# Substitutions at the interface of a CheW minibinder

The target, the cyanobacterial purine-binding chemotaxis protein CheW: MSNSVKQALSVNPTSPLERAADLDATLASVAADPGESEQKFLRFRLGQDTALLAVDVITQVLKIASSEILPVPQMPGCVLGLYNWRGEMLWLVDLDQFLGLPQALSTVEAWATRMVITVQIRNQVLGLVVPQVNDIEPHEIRQIQPATAALFPSRLLPFIQGYLTESGSAVLDVVAIARAPLWQTCHR

The starting design, a 63-residue helical minibinder: SEEAAKRFRAPIKAILELFKDKDEAVKFLERLKEKFGPEEENAEVIEEVKEEFLKKFEELEKQ

Predicted complex (target, then binder):
Amino acid sequence: MSNSVKQALSVNPTSPLERAADLDATLASVAADPGESEQKFLRFRLGQDTALLAVDVITQVLKIASSEILPVPQMPGCVLGLYNWRGEMLWLVDLDQFLGLPQALSTVEAWATRMVITVQIRNQVLGLVVPQVNDIEPHEIRQIQPATAALFPSRLLPFIQGYLTESGSAVLDVVAIARAPLWQTCHR
Amino acid sequence: SEEAAKRFRAPIKAILELFKDKDEAVKFLERLKEKFGPEEENAEVIEEVKEEFLKKFEELEKQ
């Protein structure tokens, strides 16, 4: 990931696409609490509920037109295609379909815009497509507990970093998502 | 940049192996060029991979 992407993330607080980037720059200045660390998380719609991603792994939040997605044939259904992200090739994965969750998209909504959460894992950038992005929330790391089969379907557990005890909201593990063998996951 | 464009080559080649029909692969490469080709270095890499693909396909037709 280039330094120009990090600067673009810090530039525009008025756009929904830039809100996470502005807070990410602010987080870097305040997140070093040696006694008890709060982290910032992006809440977004997942299935019929919401979930969280740590802002630290998010590069940008985008709103794109479906026409900007280039489908790739022979890919699993959760792989929507390719997007030109500032001259780089960004793979787009529909997160509901990847996880086998119900989605409400219709044929009419195939013409709609898509919300994309762009995440960076080492040298790889991946676009997670979600129906809606909510706000960024601070949470104490100690309030995140390990997920168990009593709380989440077993097929989801590999992709859940933990959950917030107060709300029950899952915090997703983007590294696990990026490493998943898509054919095995999406075929379900 | 040239390094960003180099990162295009391997993924495109992997995608092209998914196609069984030359015409469908060429159509995909043209759309890829439309989407990524405003960056001149990307367009150059896409065109190079297209030429390599067509040469490989041409050799298979002679067999």
């Amino acid at each position: 990931m280039s330094n120009s992407v990090k600067q673009a993330l810090s530039v525009n607080p008025t756009s929904p696409l830039e809100r996470a980037a502005d807070l990410d720059a602010t987080l870097a200045s305040v997140a070093a609490d040696p006694g008890e660390s709060e982290q910032k998380f992006l809440r977004f719609r997942l299935g019929q509920d919401t979930a969280l991603l740590a802002v630290d792994v998010i590069t940008q939040v985008l709103k794109i037109a479906s026409s900007e997605i280039l489908p790739v044939p022979q890919m699993p259904g959760c792989v929507l295609g390719l997007y030109n992200w500032r001259g780089e090739m960004l793979w787009l994965v529909d997160l509901d379909q990847f996880l086998g969750l119900p989605q409400a998209l219709s044929t009419v909504e195939a013409w709609a815009t898509r919300m994309v959460i762009t995440v960076q894992i080492r040298n790889q950038v991946l676009g997670l497509v979600v129906p809606q992005v909510n706000d960024i929330e601070p949470h104490e790391i100690r309030q995140i507990q390990p997920a168990t089969a009593a709380l989440f379907p077993s097929r989801l557990l590999p992709f859940i970093q933990g959950y917030l005890t107060e709300s029950g909201s899952a915090v997703l593990d983007v590294v696990a998502i990026a490493r998943a063998p898509l054919w095995q996951t999406c075929h379900r | 940049s040239e390094e960003a464009a180099k990162r295009f080559r391997a993924p495109i080649k992997a995608i092209l192996e998914l196609f069984k029909d030359k015409d469908e692969a060429v159509k995909f490469l043209e759309r890829l060029k439309e989407k990524f080709g405003p960056e001149e270095e990307n367009a150059e890499v896409i065109e190079e991979v297209k030429e390599e693909f067509l040469k490989k396909f041409e050799e298979l037709e002679k067999q």

The site combines a loop of CheW, running from Ile69 to Met75, with strand residues including Leu82, Tyr83, Asn84, Glu88, Met89 and Trp91. Ser67 and Glu68 lie in a helix just before that loop. The binder's first helix brings Arg7 to Glu88 and Ile15 to Val72 and Trp91. Its second helix sets Phe28, Arg31 and Leu32 against Leu70, and Phe36 against the strands.

All substitutions are in the binder, and residues numbered above 63 belong to the target. Every structure and binding effect here is computed rather than measured.

## 1. Phe28→Ile + Arg31→His

For the Phe28→Ile + Arg31→His mutant, predicted binding deteriorates sharply. In the starting design both side chains lie against the target's Leu70, and Phe28 also reaches Val72. The mutant cannot be placed reliably on CheW, so there are no new contacts to inspect. Shorter side chains may leave this hydrophobic loop poorly covered, though either substitution could be responsible.

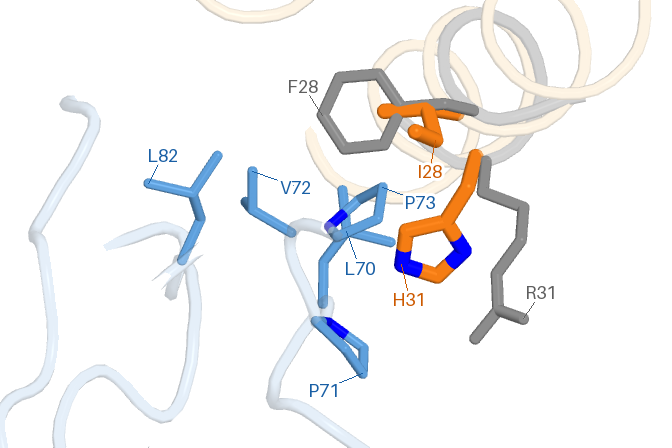
Phe28→Ile + Arg31→His, overlaid on the earlier pose near Leu70 and Val72, with old side chains gray, new ones orange and target residues blue. Here and below, any dashes link polar atoms that lie close in one sampled model; the text counts only contacts that most of the models share.

## 2. Phe19→Asn + Phe36→Ile

Consider Phe19→Asn + Phe36→Ile, which is expected to make binding much worse. Phe19, in a binder loop, rests on the target's Pro73, while Phe36 spreads over Leu82, Tyr83, Asn84 and Met89. No dependable pose emerges without these rings. Asparagine is small and polar and isoleucine lacks a broad face, so both plausibly sacrifice packing.

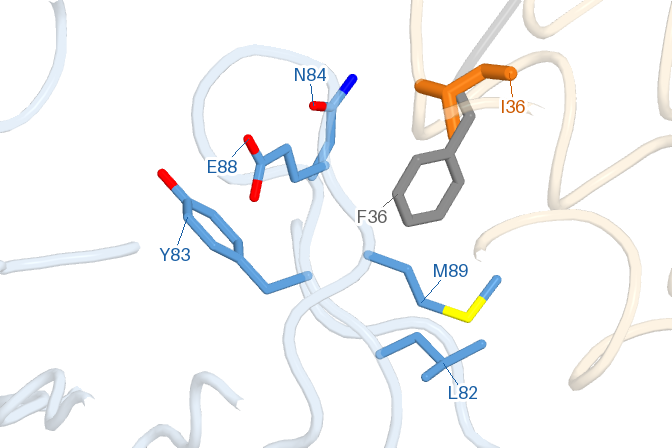
Phe36→Ile, overlaid on the earlier pose beside Leu82, Tyr83, Asn84 and Met89.

## 3. Lys35→His + Glu39→Asp

Lys35→His + Glu39→Asp, compared with the best design so far, is predicted to leave affinity about the same. His35 gives up lysine's hydrogen bond to the Ser67 backbone, but leans on Glu68 and Leu70 and keeps the main-chain bond to Asn84. The shorter Asp39 loses glutamate's hold on Asn84 and Gly87, and the first helix sheds some packing. Either these contacts are worth little or the histidine compensates. The starting design stays.

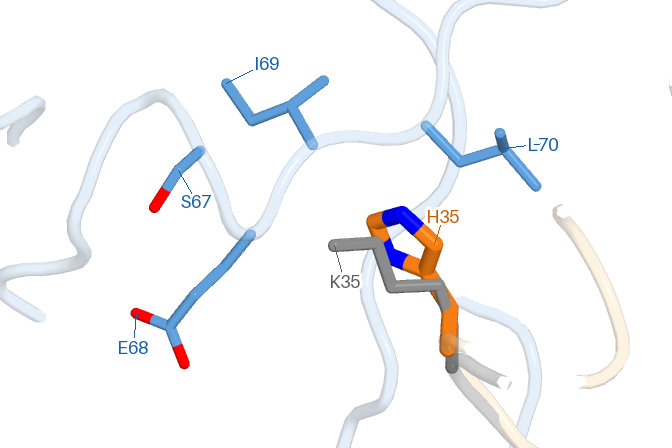
Lys35→His beside the target's Ser67, Glu68 and Leu70.

## 4. Ile12→Asp + Phe28→Lys

The Ile12→Asp + Phe28→Lys mutant looks, in the model, like a far worse binder than the best design so far. Ile12 only grazes the target's Met89, whereas Phe28 covers Leu70 and Val72. The mutant has no trustworthy pose. Both substitutions put charge near nonpolar surface, where shedding water is probably costly.

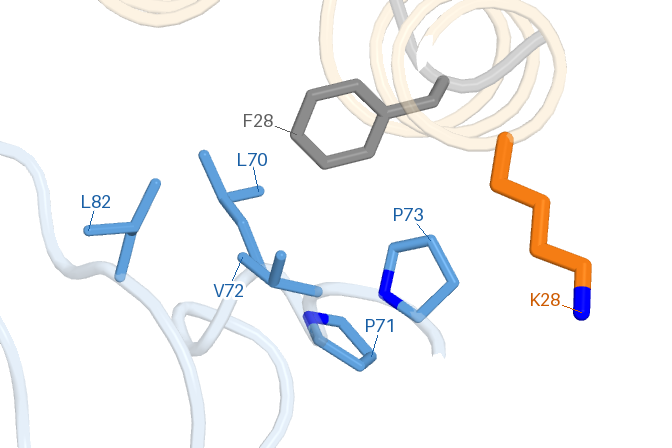
Phe28→Lys with the target's Leu70, Val72 and Leu82.

## 5. Arg7→Gln + Ile15→Val + Leu18→Tyr

Arg7→Gln + Ile15→Val + Leu18→Tyr seems to diminish predicted affinity greatly. Neutral Gln7 loses the salt bridge to Glu88 and merely brushes Asn123. Val15, a carbon shorter than isoleucine, keeps Val72 but no longer reaches Trp91, while Tyr18 still sits on Gln74. The binder also shifts, picking up packing elsewhere and breaking the bond between its Glu39 and Asn84, so the cause cannot be pinned down.

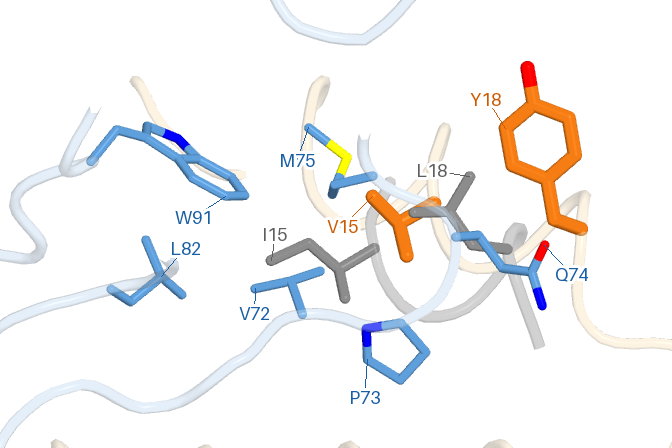
Leu18→Tyr + Ile15→Val near the target's Val72, Gln74 and Trp91.

## 6. Phe28→Leu + Leu32→Tyr

Computed against the best design so far, Phe28→Leu + Leu32→Tyr is strongly negative for binding. These positions, a helical turn apart, both originally touch the target's Leu70. Moving the aromatic ring from one to the other yields no convincing complex, which suggests that the position of the bulk matters as well as its amount.

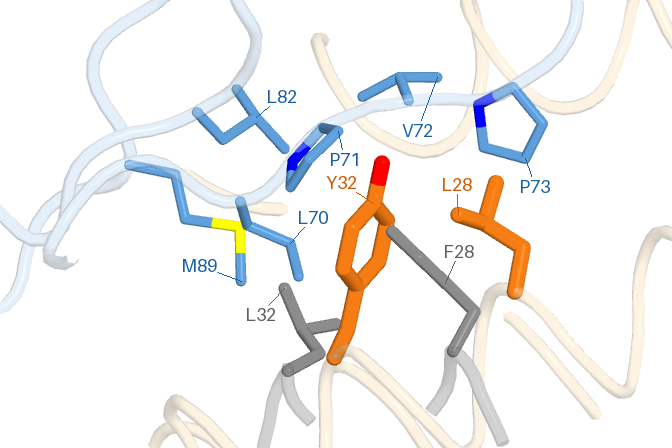
Leu32→Tyr + Phe28→Leu near the target's Leu70, Val72 and Leu82.

## 7. Lys6→Arg + Leu18→Gly + Lys27→Glu

For the Lys6→Arg + Leu18→Gly + Lys27→Glu mutant, modelled binding probably deteriorates. Positions 6 and 27 make no lasting contact with CheW before or after. Gly18 trades leucine's packing on Gln74 for a backbone hydrogen bond, and the binder's Glu39 lets go of Asn84. Glycine is the natural suspect, since it removes surface and tends to loosen a helix, but it is not tested alone.

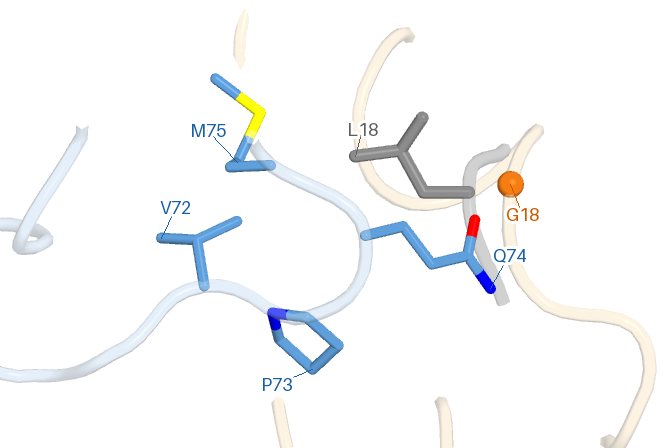
Leu18→Gly beside the target's Pro73 and Gln74.

## 8. Phe19→Tyr + Glu39→Arg

Consider Phe19→Tyr + Glu39→Arg, which is predicted to weaken binding severely. Tyr19 stays on Pro73, though the neighboring Leu18 loses Gln74. Arg39 abandons Asn84 and Gly87 for a hydrogen bond to the Arg86 backbone. Mutant 3 tolerates losing those Glu39 contacts, so the trouble may be the positive charge near the target's arginine, or the new hydroxyl at 19. The contacts do not readily explain so large a drop.

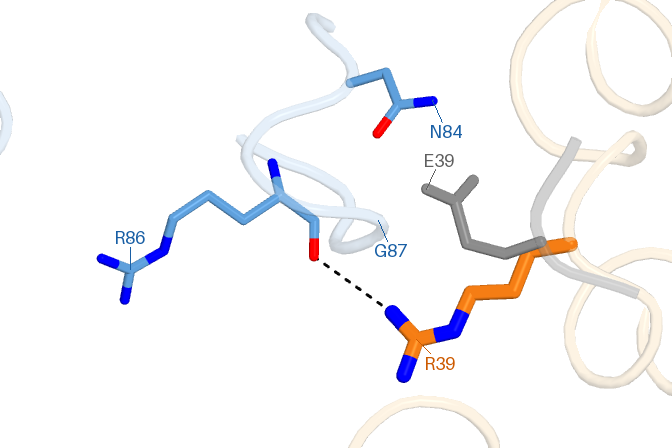
Glu39→Arg with the target's Asn84, Arg86 and Gly87.

## 9. Phe28→Met + Phe36→Trp

Phe28→Met + Phe36→Trp, compared with the best design so far, is predicted to reduce affinity drastically. No reliable binding arrangement is found. Flexible methionine may be a poor stand-in for the ring on Leu70 and Val72, and tryptophan may crowd the strand surface around Tyr83 and Met89. Keeping both positions hydrophobic does not appear to be enough.

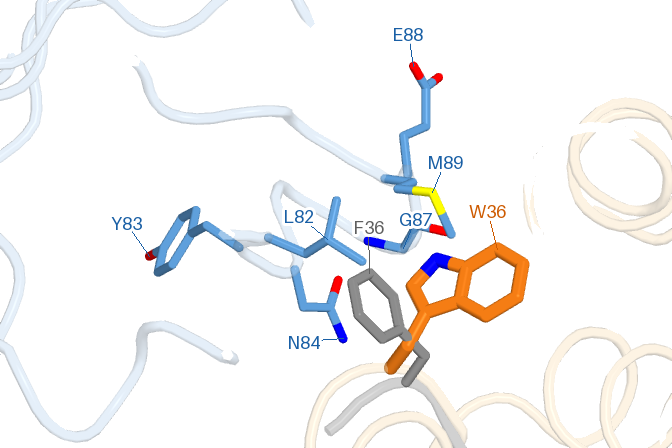
Phe36→Trp, overlaid on the earlier pose beside Leu82, Tyr83, Asn84 and Met89.

## 10. Ile12→Leu + Lys35→Leu + Asn42→Thr

The Ile12→Leu + Lys35→Leu + Asn42→Thr mutant looks, by prediction, neither better nor worse than the best design so far. Leu12 skims Met89 just as isoleucine does. Leu35, like histidine before it, swaps the Ser67 bond for packing on Leu70 and retains the main-chain bond to Asn84. Thr42, in the third helix, drops asparagine's bond to the Gly87 backbone, and some packing is lost elsewhere. These polar side-chain contacts again seem negotiable, and the starting design remains in place.

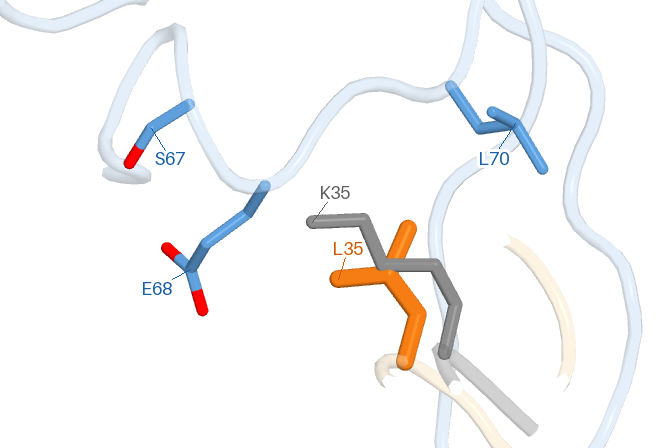
Lys35→Leu near the target's Ser67, Glu68 and Leu70.

## 11. Phe19→Tyr + Phe28→Ile + Arg31→Glu

Phe19→Tyr + Phe28→Ile + Arg31→Glu seems to cut expected affinity heavily. The original residues line the target loop from Leu70 to Pro73, and with them replaced the pose is uncertain. Ile28 repeats the loss of a ring seen in mutant 1, but Tyr19 also appears in the weakened mutant 8, and Glu31 reverses a charge. Any of them may contribute.

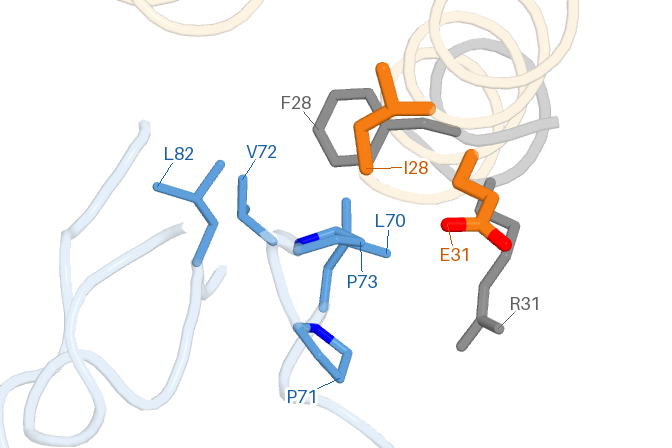
Phe28→Ile + Arg31→Glu beside the target's Leu70, Pro71 and Val72.

## 12. Phe28→Pro + Lys35→Phe

Computed against the best design so far, Phe28→Pro + Lys35→Phe comes out very unfavorable for binding, with no credible docked structure. Proline removes the ring from Leu70 and Val72 and, lacking an amide hydrogen, probably distorts the second helix. Position 35, near Ser67, has accepted histidine and leucine, which makes proline the likelier cause without clearing phenylalanine.

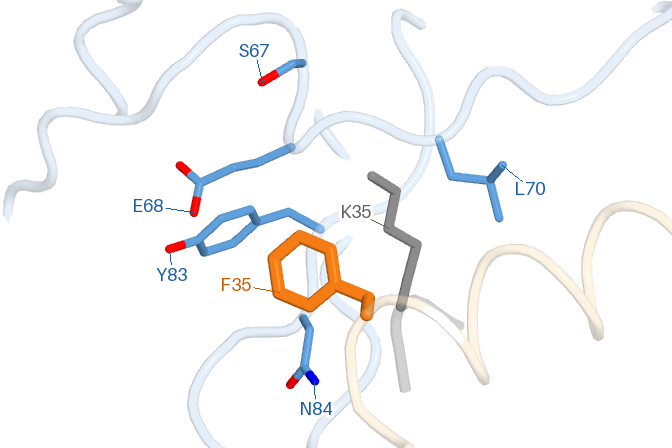
Lys35→Phe, overlaid on the earlier pose near Ser67, Glu68 and Leu70.

## 13. Arg7→Ile + Phe28→Trp

For the Arg7→Ile + Phe28→Trp mutant, predicted binding improves. Trp28 keeps Leu70, exchanges Val72 for Leu82, and hydrogen-bonds to the Pro71 backbone. An indole offers both a wider face and an NH donor, which would suit a nonpolar patch with an available carbonyl.

Ile7 replaces the Glu88 salt bridge with packing on Glu88 and Met89. The binder's Phe8 loses those same partners, while its Lys6 now engages Arg86, Gly87 and Glu88. Neither substitution can take sole credit, and both carry forward in the new best design so far.

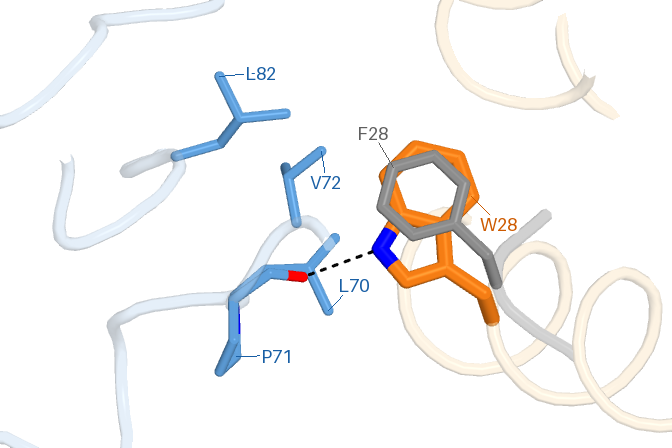
Phe28→Trp with the target's Leu70, Pro71, Val72 and Leu82.

## 14. Ile15→Val + Leu18→Ala

Consider Ile15→Val + Leu18→Ala, which is expected to worsen binding considerably. As in mutant 5, Val15 holds Val72 but loses Trp91. Ala18 still touches Gln74, with only a methyl group to offer, and the binder's Lys35 slips off Glu68. The recurring gap at Trp91 suggests that isoleucine's reach matters, although position 18 changes on both occasions. Mutant 13 stays the best design so far.

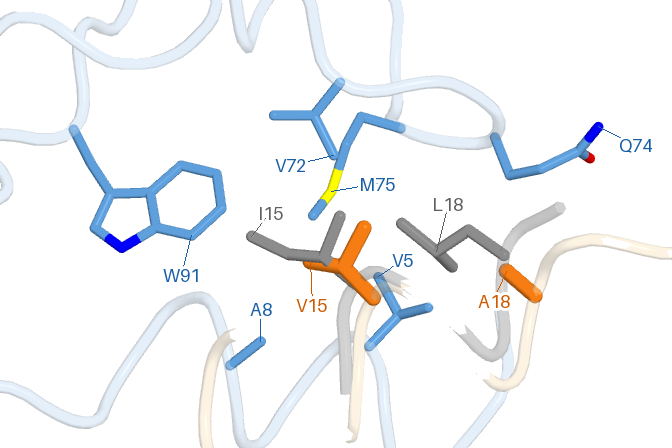
Ile15→Val + Leu18→Ala near Val72, Gln74 and Trp91, with the earlier binder overlaid on the new pose.

## 15. Ala4→Arg + Ile7→Arg + Val45→Ile

Ala4→Arg + Ile7→Arg + Val45→Ile, compared with the best design so far, is predicted to enhance affinity. Where alanine makes no steady contact, Arg4 forms a salt bridge with Glu88 and a hydrogen bond to the Gly87 backbone. Arg7 trades isoleucine's packing for its original bridge to Glu88. Lys6 withdraws, and the binder's Phe8, Pro11 and Ile12 settle onto Met89.

Position 45 stays off the interface. Paired arginines anchoring the first helix are a plausible explanation, though an internal effect of Ile45 cannot be excluded. All three substitutions are kept.

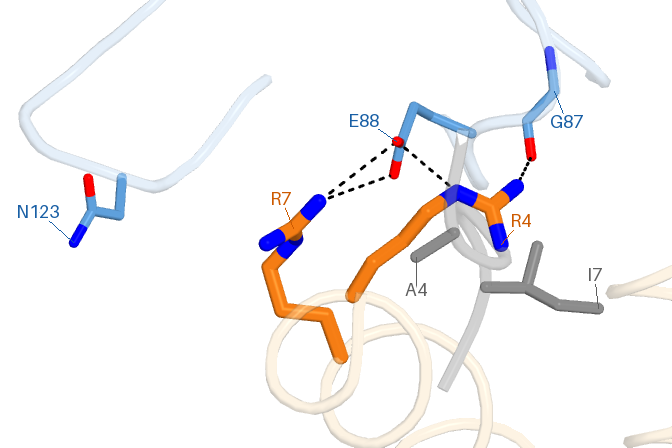
Ile7→Arg + Ala4→Arg near Gly87 and Glu88, with the earlier binder overlaid on the new pose.

## What CheW wants from a binder

The best design overall is mutant 15: SEERAKRFRAPIKAILELFKDKDEAVKWLERLKEKFGPEEENAEIIEEVKEEFLKKFEELEKQ

It differs from the start by Ala4→Arg + Phe28→Trp + Val45→Ile and is predicted to bind better, with a confidently modelled interface.

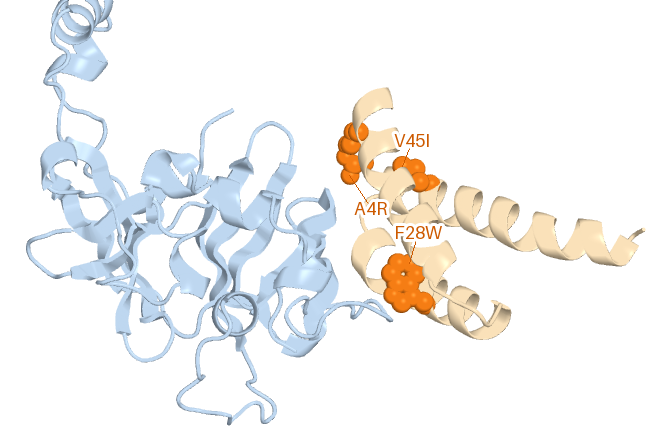
The whole final complex, with CheW pale blue, the binder pale orange and side chains that differ from the start as orange spheres.

The predictions favor a large aromatic at binder position 28, preferably tryptophan, which packs against the target's Leu70 and Leu82 and bonds to the Pro71 backbone. Every mutant with a nonaromatic residue there loses a reliable pose, although each carries other substitutions too. They also favor arginines at 4 and 7 facing Glu88, with nonpolar residues at 8, 11 and 12 over Met89. The bridge from position 7 does not appear indispensable.

Elsewhere, the modelled results support keeping the original hydrophobic shapes: Ile15 for Val72 and Trp91, Leu18 for Gln74, Phe19 for Pro73, Leu32 alongside Arg31 for Leu70, and Phe36 for the strands. The hydrogen-bonding side chains at 35, 39 and 42 look more forgiving, though Arg39 is suspect. Above all, the predictions argue against trimming the nonpolar core of the interface, placing charge in it, or putting proline or glycine into the helices that support it.